A phenylalanine in a loop of the transcription termination/antitermination protein NusG from Thermus thermophilus lay at the heart of the site, ringed by side chains of the starting nanobody.

Target sequence: MSIEWYAVHTLVGQEEKAKANLEKRIKAFGLQDKIFQVLIPTEEVVELREGGKKEVVRKKLFPGYLFIQMDLGDEEEPNEAWEVVRGTPGITGFVGAGMRPVPLSPDEVRHILEVSGLLGKKEAPKAQVAFREGDQVRVVSGPFADFTGTVTEINPERGKVKVMVTIFGRETPVELDFSQVVKA

Starting binder sequence: EVQLVESGGGLVQPGRSLTLSCAASGFTISGGPGGWYRQAPGKQRELVAAIRRASTLYADSVKGRFTISRDNAKNSIYLQMNSLRPEDTALYYCAAQEKPEGKKDSYWGQGTQVTVSS

Folding the sequences together gives this model.
């Protein structure tokens, strides 16, 4: 008995539909003791919308893929769980060679679980950089939430922005993650 | 009368630890952000750590070595300073706001000296 994580291909843009179809089939075939989770890993990014308003959007980390925690058994032959997954509308097949899927490596598993919030999250969501030096921003998390300030430096490599914020009656440079600020 | 009073500074050897305390009177410290700044000779005052409720923020130079905390029952903010280095030598100031956006509710302590030397 071997519970592992597997990647399956979907039609691009149909990951949510394929997930919903699979979840319905798991219930219909009584496979809740073999197929435990179906994930579409996403990350939150900050995008500038019409009129200069910021919006947090979820982007898929792996378009055209689902990730499934399941027990395929110890046998080389396909089992019912594998066949149900393969037969699900919107799923085109497992990632792997030949007839048996290849499970994700431990590092790959850890990555998708961290992004999906199933392990303790270590990183804030990354924003695509829409800021420039001199921009007015508002802090949205941390001890200075709801304060506003002016961007003085941007470090895309570290995902950091330096903001001059008036705190305790004093202009204070504060280094924040991109996810902690939005354009005002 | 509103006051912030720092204590716990002193002379210590490199690698040792100190705990700074900041006791507030005349207002409730838990209502807004609190923090520690430091000013070394010839340098500008810089933020070391800040806290509001469960959220914290640290300067890169002290991450992993310093821990800010708050005790609402004692109306106090603390700075645990571990693995002290000579570069941490400075006058340390406690600061607090009674409310997150209240400009007139910003308070500062007088400072407590920390000296890290062999």
């Amino acid at each position: 008995m071997s519970i592992e994580w597997y990647a399956v291909h979907t039609l691009v843009g149909q990951e949510e539909k394929a997930k919903a179809n699979l979840e319905k089939r798991i219930k219909a075939f009584g496979l809740q003791d073999k197929i435990f989770q179906v994930l579409i890993p996403t990350e939150e990014v900050v995008e500038l919308r019409e009129g200069g308003k910021k919006e947090v959007v979820r982007k898929k980390l792996f378009p055209g893929y689902l990730f499934i925690q399941m027990d395929l058994g110890d046998e080389e032959e396909p089992n019912e769980a594998w066949e149900v997954v393969r037969g699900t509308p919107g799923i085109t097949g497992f990632v792997g060679a030949g007839m048996r899927p290849v499970p994700l490596s431990p590092d790959e598993v850890r990555h998708i679980l961290e992004v999906s919030g199933l392990l303790g999250k270590k990183e804030a969501p990354k924003a695509q950089v829409a800021f420039r030096e001199g921009d007015q921003v508002r802090v949205v998390s941390g001890p200075f939430a709801d304060f506003t300030g002016t961007v003085t430096e941007i470090n895309p490599e570290r995902g950091k922005v330096k903001v001059m914020v008036t705190i305790f009656g004093r202009e204070t440079p504060v280094e924040l993650d991109f996810s902690q600020v939005v354009k005002a | 009368e509103v006051q912030l009073v720092e204590s716990g500074g002193g002379l210590v050897q490199p690698g040792r630890s100190l705990t700074l305390s900041c006791a507030a009177s005349g207002f409730t410290i838990s209502g807004g952000p609190g923090g520690w700044y430091r000013q070394a000779p010839g340098k500008q005052r810089e933020l070391v750590a800040a806290i509001r409720r469960a959220s914290t923020l640290y300067a890169d130079s002290v991450k992993g070595r310093f821990t800010i905390s708050r005790d609402n029952a004692k109306n106090s903010i603390y700075l645990q300073m571990n693995s002290l280095r000579p570069e941490d030598t400075a006058l340390y100031y406690c600061a607090a706001q009674e409310k997150p956006e209240g400009k007139k509710d910003s308070y500062w302590g007088q400072g407590t000296q920390v000296t890290v030397s062999s």

Every statement about binding, like every structure, came from computation rather than measurement. Numbering is sequential along each chain and follows no antibody scheme.

That phenylalanine, target F168, was surrounded by binder P33, Y37, A95, Q97, S106 and W108. The binder's CDR2 covered a second target loop, G142 to A145, and its framework D60 formed a salt bridge with target R158. Each mutant was compared with the baseline, the best design up to that point.

## Mutant 1

P33W+A50S was predicted to bind far worse and was discarded. Binder P33 in CDR1 had rested against target F144, F147 and F168, and A50 in CDR2 against target P143 and F144. The mutant could not be placed reliably. Tryptophan may have crowded this nonpolar patch, or serine may have suited it poorly.

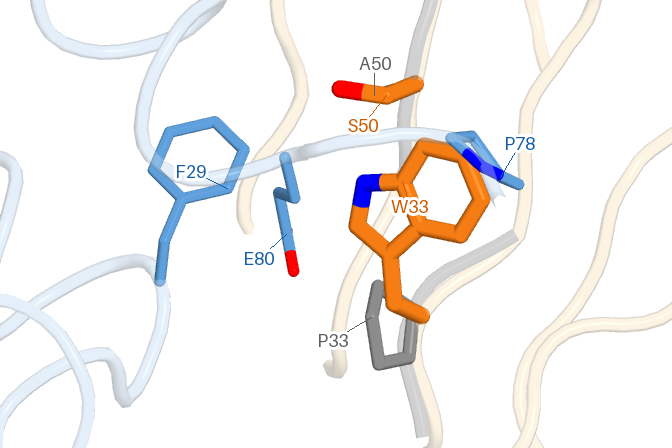
P33W+A50S with target F29, P78 and E80, the old binder overlaid on the new pose; old side chains are gray, new ones orange and target residues blue. Only one of the repeated predictions is pictured each time, with dashes for its possible hydrogen bonds; the text follows the consensus of the predictions, so the two can differ.

## Mutant 2

With S55F+Q97M+P100W, predicted binding was essentially unchanged, and the baseline stood. The binder shifted, and its F55 reached target F62, L104 and E108 as well as G142 and P143. In CDR3, M97 gained target F147 but lost glutamine's hydrogen bond to the F168 backbone, while W100 settled against target D146 and F147. New packing may have offset the losses, which included binder Y37's packing against target T172.

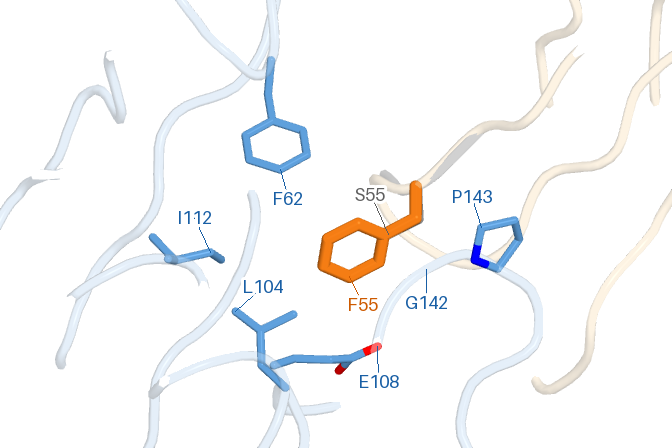
S55F, overlaid on the new pose, with target F62, L104, E108, G142 and P143.

## Mutant 3

P33I+S55N+Q97S was predicted to be harmless but no better, and was not kept. Binder I33 and N55 retained their predecessors' partners. The shorter S97 lost the hydrogen bond to the target F168 backbone, but binder S106 gained one, perhaps compensating.

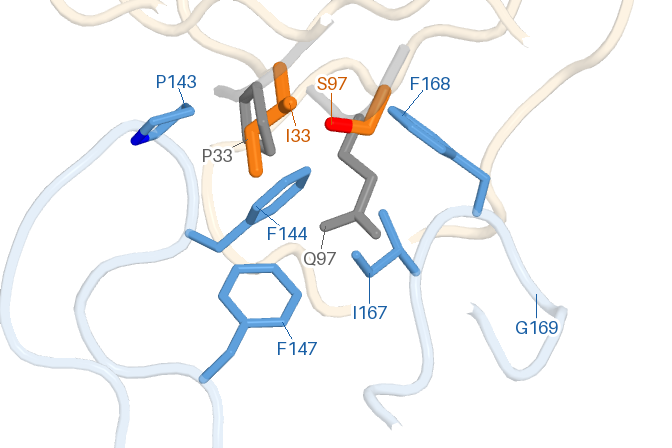
P33I+Q97S with target F144, F147 and F168.

## Mutant 4

G35M+Q97M+P100V was predicted to impair binding and was dropped. Binder G35 had only grazed target F168, Q97 had bonded to its backbone, and P100 had brushed target F147. No trustworthy arrangement emerged afterward. Since M97 was tolerated in mutant 2, crowding by M35 was one possible cause.

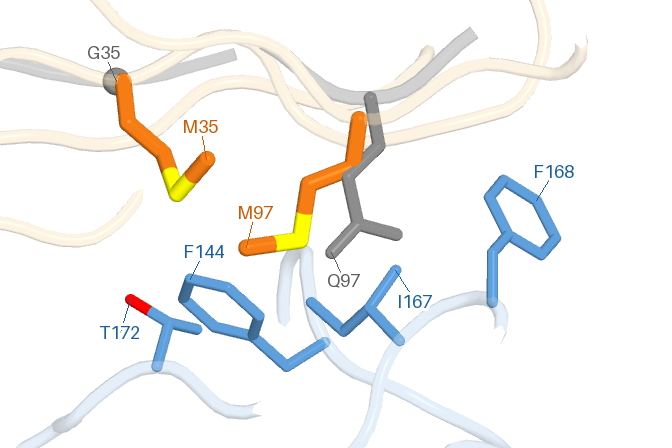
G35M+Q97M, overlaid on the new pose, with target F144, I167, F168 and T172.

## Mutant 5

G34L+L57Y was predicted to improve binding and became the baseline. In CDR2, Y57 kept leucine's contacts with target P143 and F144, added V174 and hydrogen-bonded to the E175 backbone. Binder L34, like the glycine, hardly met target F168. Tyrosine therefore seemed the likelier contributor, with a ring to cover nonpolar surface and a hydroxyl to reach the target strand.

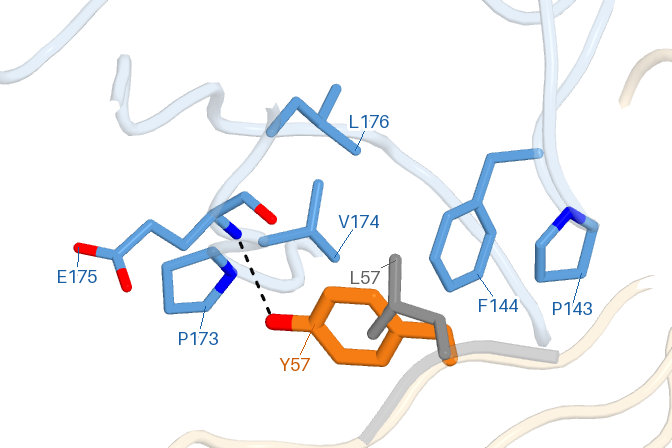
L57Y with target P143, F144, V174 and E175.

## Mutant 6

S55T+Y57I reduced predicted binding, so the baseline stayed. Binder I57 still touched target P143 and F144 but lost V174 and the E175 hydrogen bond. Binder T55 gained a bond to the target G142 backbone while leaving P143. The result supported a role for tyrosine's reach, although the two replacements were not separated.

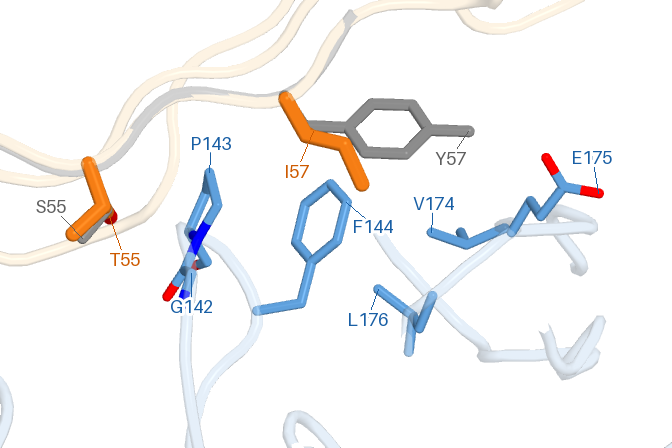
S55T+Y57I, overlaid on the new pose, with target G142, P143, V174 and E175.

## Mutant 7

P33I+Q97S+S106N was predicted to bind slightly better and was carried forward. All three binder positions stayed against target F168, although 33 and 97 lost target F147 and 97 gave up its backbone hydrogen bond. These contacts did not explain the gain, but suggested that the bond was dispensable.

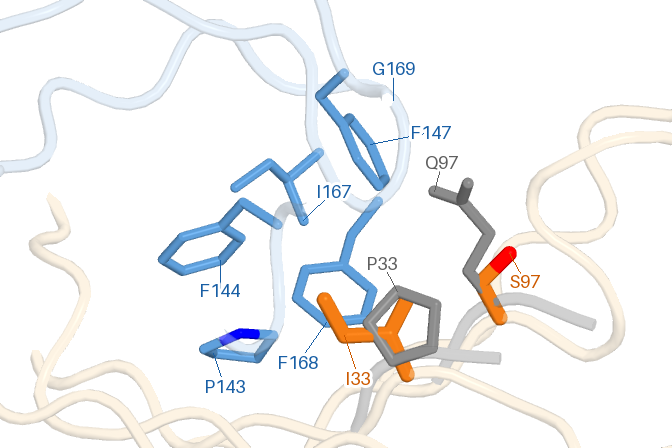
P33I+Q97S with target F147, I167, F168 and G169.

## Mutant 8

I33M+S55Q+A95F was far less likely to bind, by the model, and was set aside. Binder I33 and A95 had both touched target F168, with S55 on target G142 and P143; the mutant's placement was uncertain. A phenyl ring at 95 may have taken space that F168 needed.

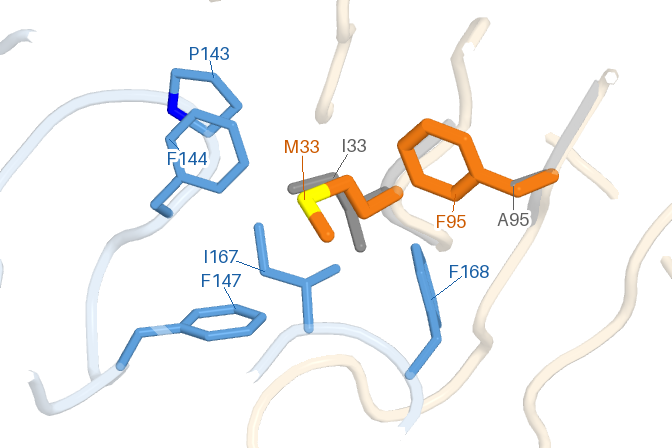
I33M+A95F, overlaid on the new pose, with target F144, F147 and F168.

## Mutant 9

S55N+D105N+N106K was predicted to be harmful and was not retained. Binder N55 added a hydrogen bond to target E4, K106 reached target G169 as well as F168, and binder position 105 still had no steady partner. The added contacts left the decline unexplained, though a more positive CDR3 might be unwelcome near target R170.

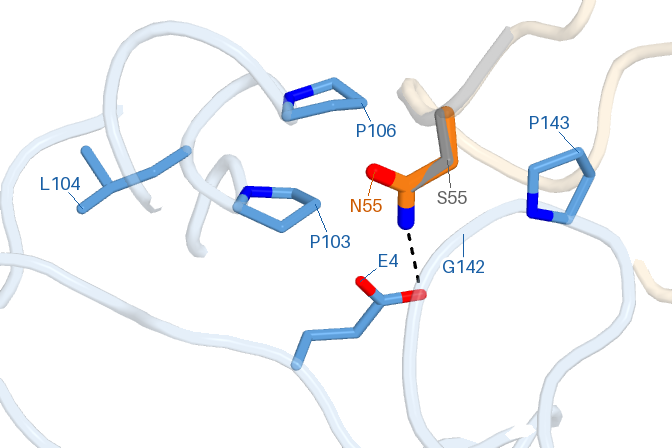
S55N, overlaid on the new pose, with target E4, G142 and P143.

## Mutant 10

S55I+P100W was predicted to bind worse, leaving the baseline in place. Binder I55 met target G142 and P143 as serine had, whereas W100 lost proline's contact with target F147. The extra hydrophobic bulk found no new partner, unlike the bulk at these positions in mutant 2.

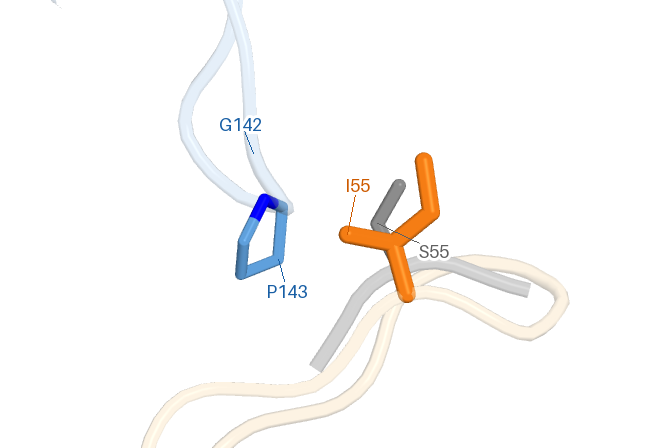
S55I with target G142 and P143.

## Mutant 11

For T56V+Y57F+N106L, predicted binding was greatly reduced, and the mutant was rejected. Binder T56 had skimmed target P143 and N106 had lain against target F168, but the new contacts could not be assigned with confidence. F57 lacked the hydroxyl for bonding to the target E175 backbone. That was probably only part of the cause, since L57 and I57 also lacked it yet gave defined complexes.

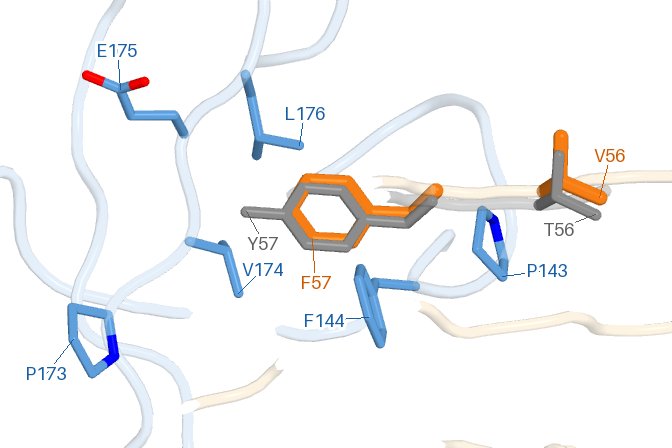
T56V+Y57F with target P143, F144, V174 and E175.

## Mutant 12

G35I+A96L+N106H was predicted to impair binding and was not adopted. Binder I35 pressed on target F168, which glycine had scarcely reached, while L96 remained marginal and H106 kept its contact. Meanwhile binder I33 lost F168, and Y37 lost both its packing and its hydrogen bond with target T172. Bulk at 35 may have displaced useful neighbors, consistent with mutant 4.

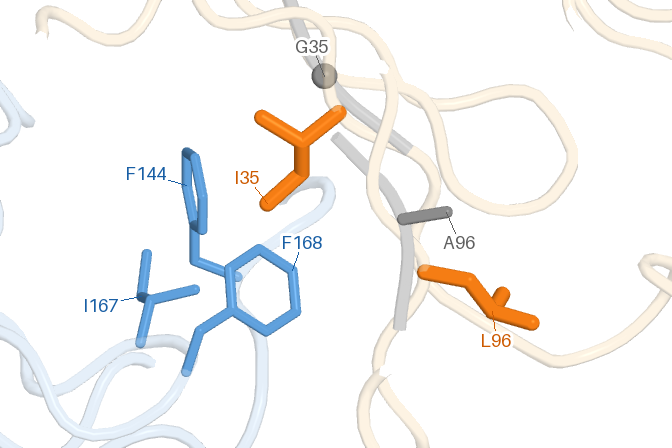
G35I+A96L with target F144, I167 and F168.

## Mutant 13

S55N+A96W left predicted binding about the same, and the baseline was retained. Binder N55 stayed on target G142 and P143. Despite its size, binder W96 engaged target F168 no more than alanine had, suggesting that it pointed away from the interface.

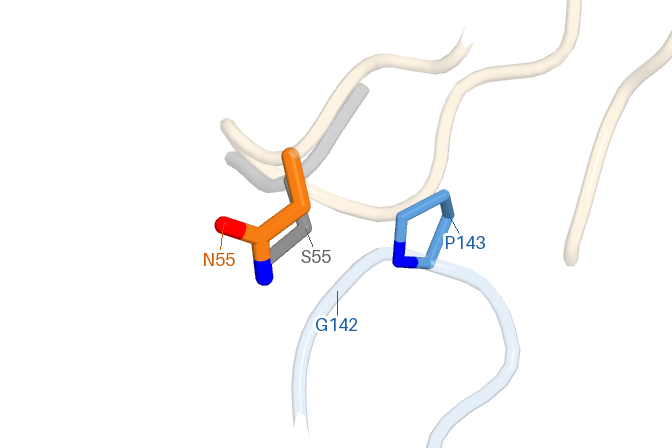
S55N with target G142 and P143.

## Mutant 14

A54D+S55N+P100V was predicted to be slightly helpful and became the baseline. Binder position 54 had no stable target contact before or after, N55 preserved the contacts with target G142 and P143, and V100 lost target F147. Nothing in these contacts accounted for the small gain.

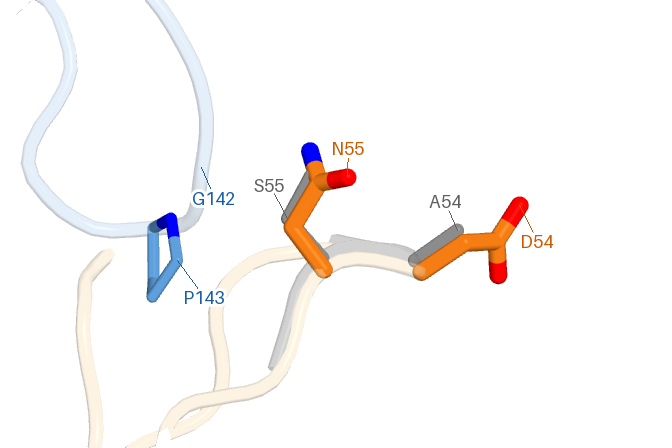
A54D+S55N with target G142 and P143.

## Mutant 15

L34Y+A95V+A96F was less likely to bind, by the model, and was discarded. Binder positions 34 and 96 stayed at the fringe of target F168. Binder V95 touched that ring as alanine had, but framework W108 no longer packed against it. The branched valine may have disturbed this fit, and new CDR3 contacts with target F147 and T166 apparently did not compensate.

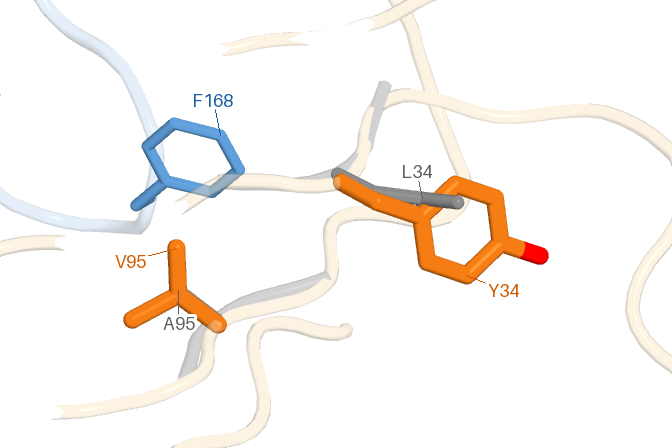
L34Y+A95V with target F168.

## Mutant 16

I33D+N55Y+N106I was predicted to bind far worse and was not kept. Binder I33 had spanned target P143, F144 and F168, with N55 on target G142 and P143 and N106 on F168. No dependable complex was obtained. Burying a charged aspartate among nonpolar rings was a plausible cause, though it was not tested alone.

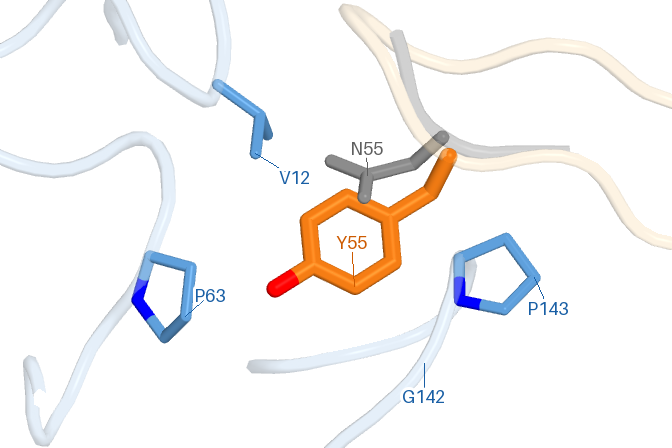
N55Y, overlaid on the new pose, with target V12, P63, G142 and P143.

## The resulting design

Mutant 14 was the best overall, differing from the start by P33I+G34L+A54D+S55N+L57Y+Q97S+P100V+S106N. It was predicted to bind far better than the starting nanobody, with moderate confidence in the modelled interface.

Final binder sequence: EVQLVESGGGLVQPGRSLTLSCAASGFTISGGILGWYRQAPGKQRELVAAIRRDNTYYADSVKGRFTISRDNAKNSIYLQMNSLRPEDTALYYCAASEKVEGKKDNYWGQGTQVTVSS

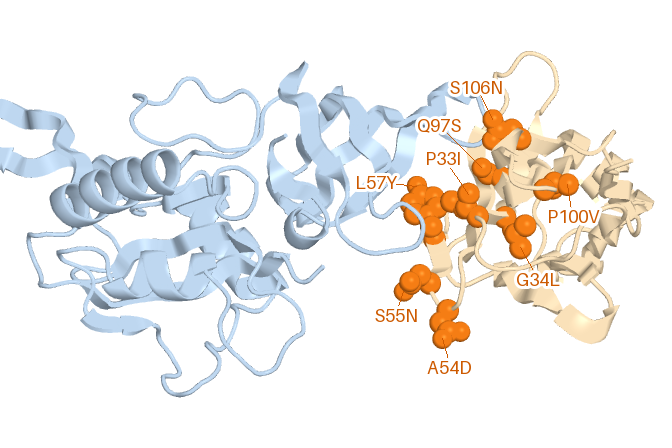
The whole final complex, with the target pale blue, the binder pale orange and side chains that differ from the start as orange spheres.

The predictions favored a binder that enclosed target F168 without crowding it: isoleucine or proline at 33, glycine at 35, alanine at 95, modest polar residues at 97 and 106, and the aromatic Y37 and W108. Those last two, like binder L47, R52 and D60, made contacts in both the starting and final designs but were never varied. At binder position 57 the predictions favored tyrosine, which linked target P143 and F144 to V174 and the E175 backbone, while serine or asparagine sufficed at 55. Because replacements always came in groups, these preferences remained inferences. On that basis, the changes to avoid in the binder were a negative charge or a very large ring at 33, added bulk at 35 or 95, and loss of the tyrosine at 57.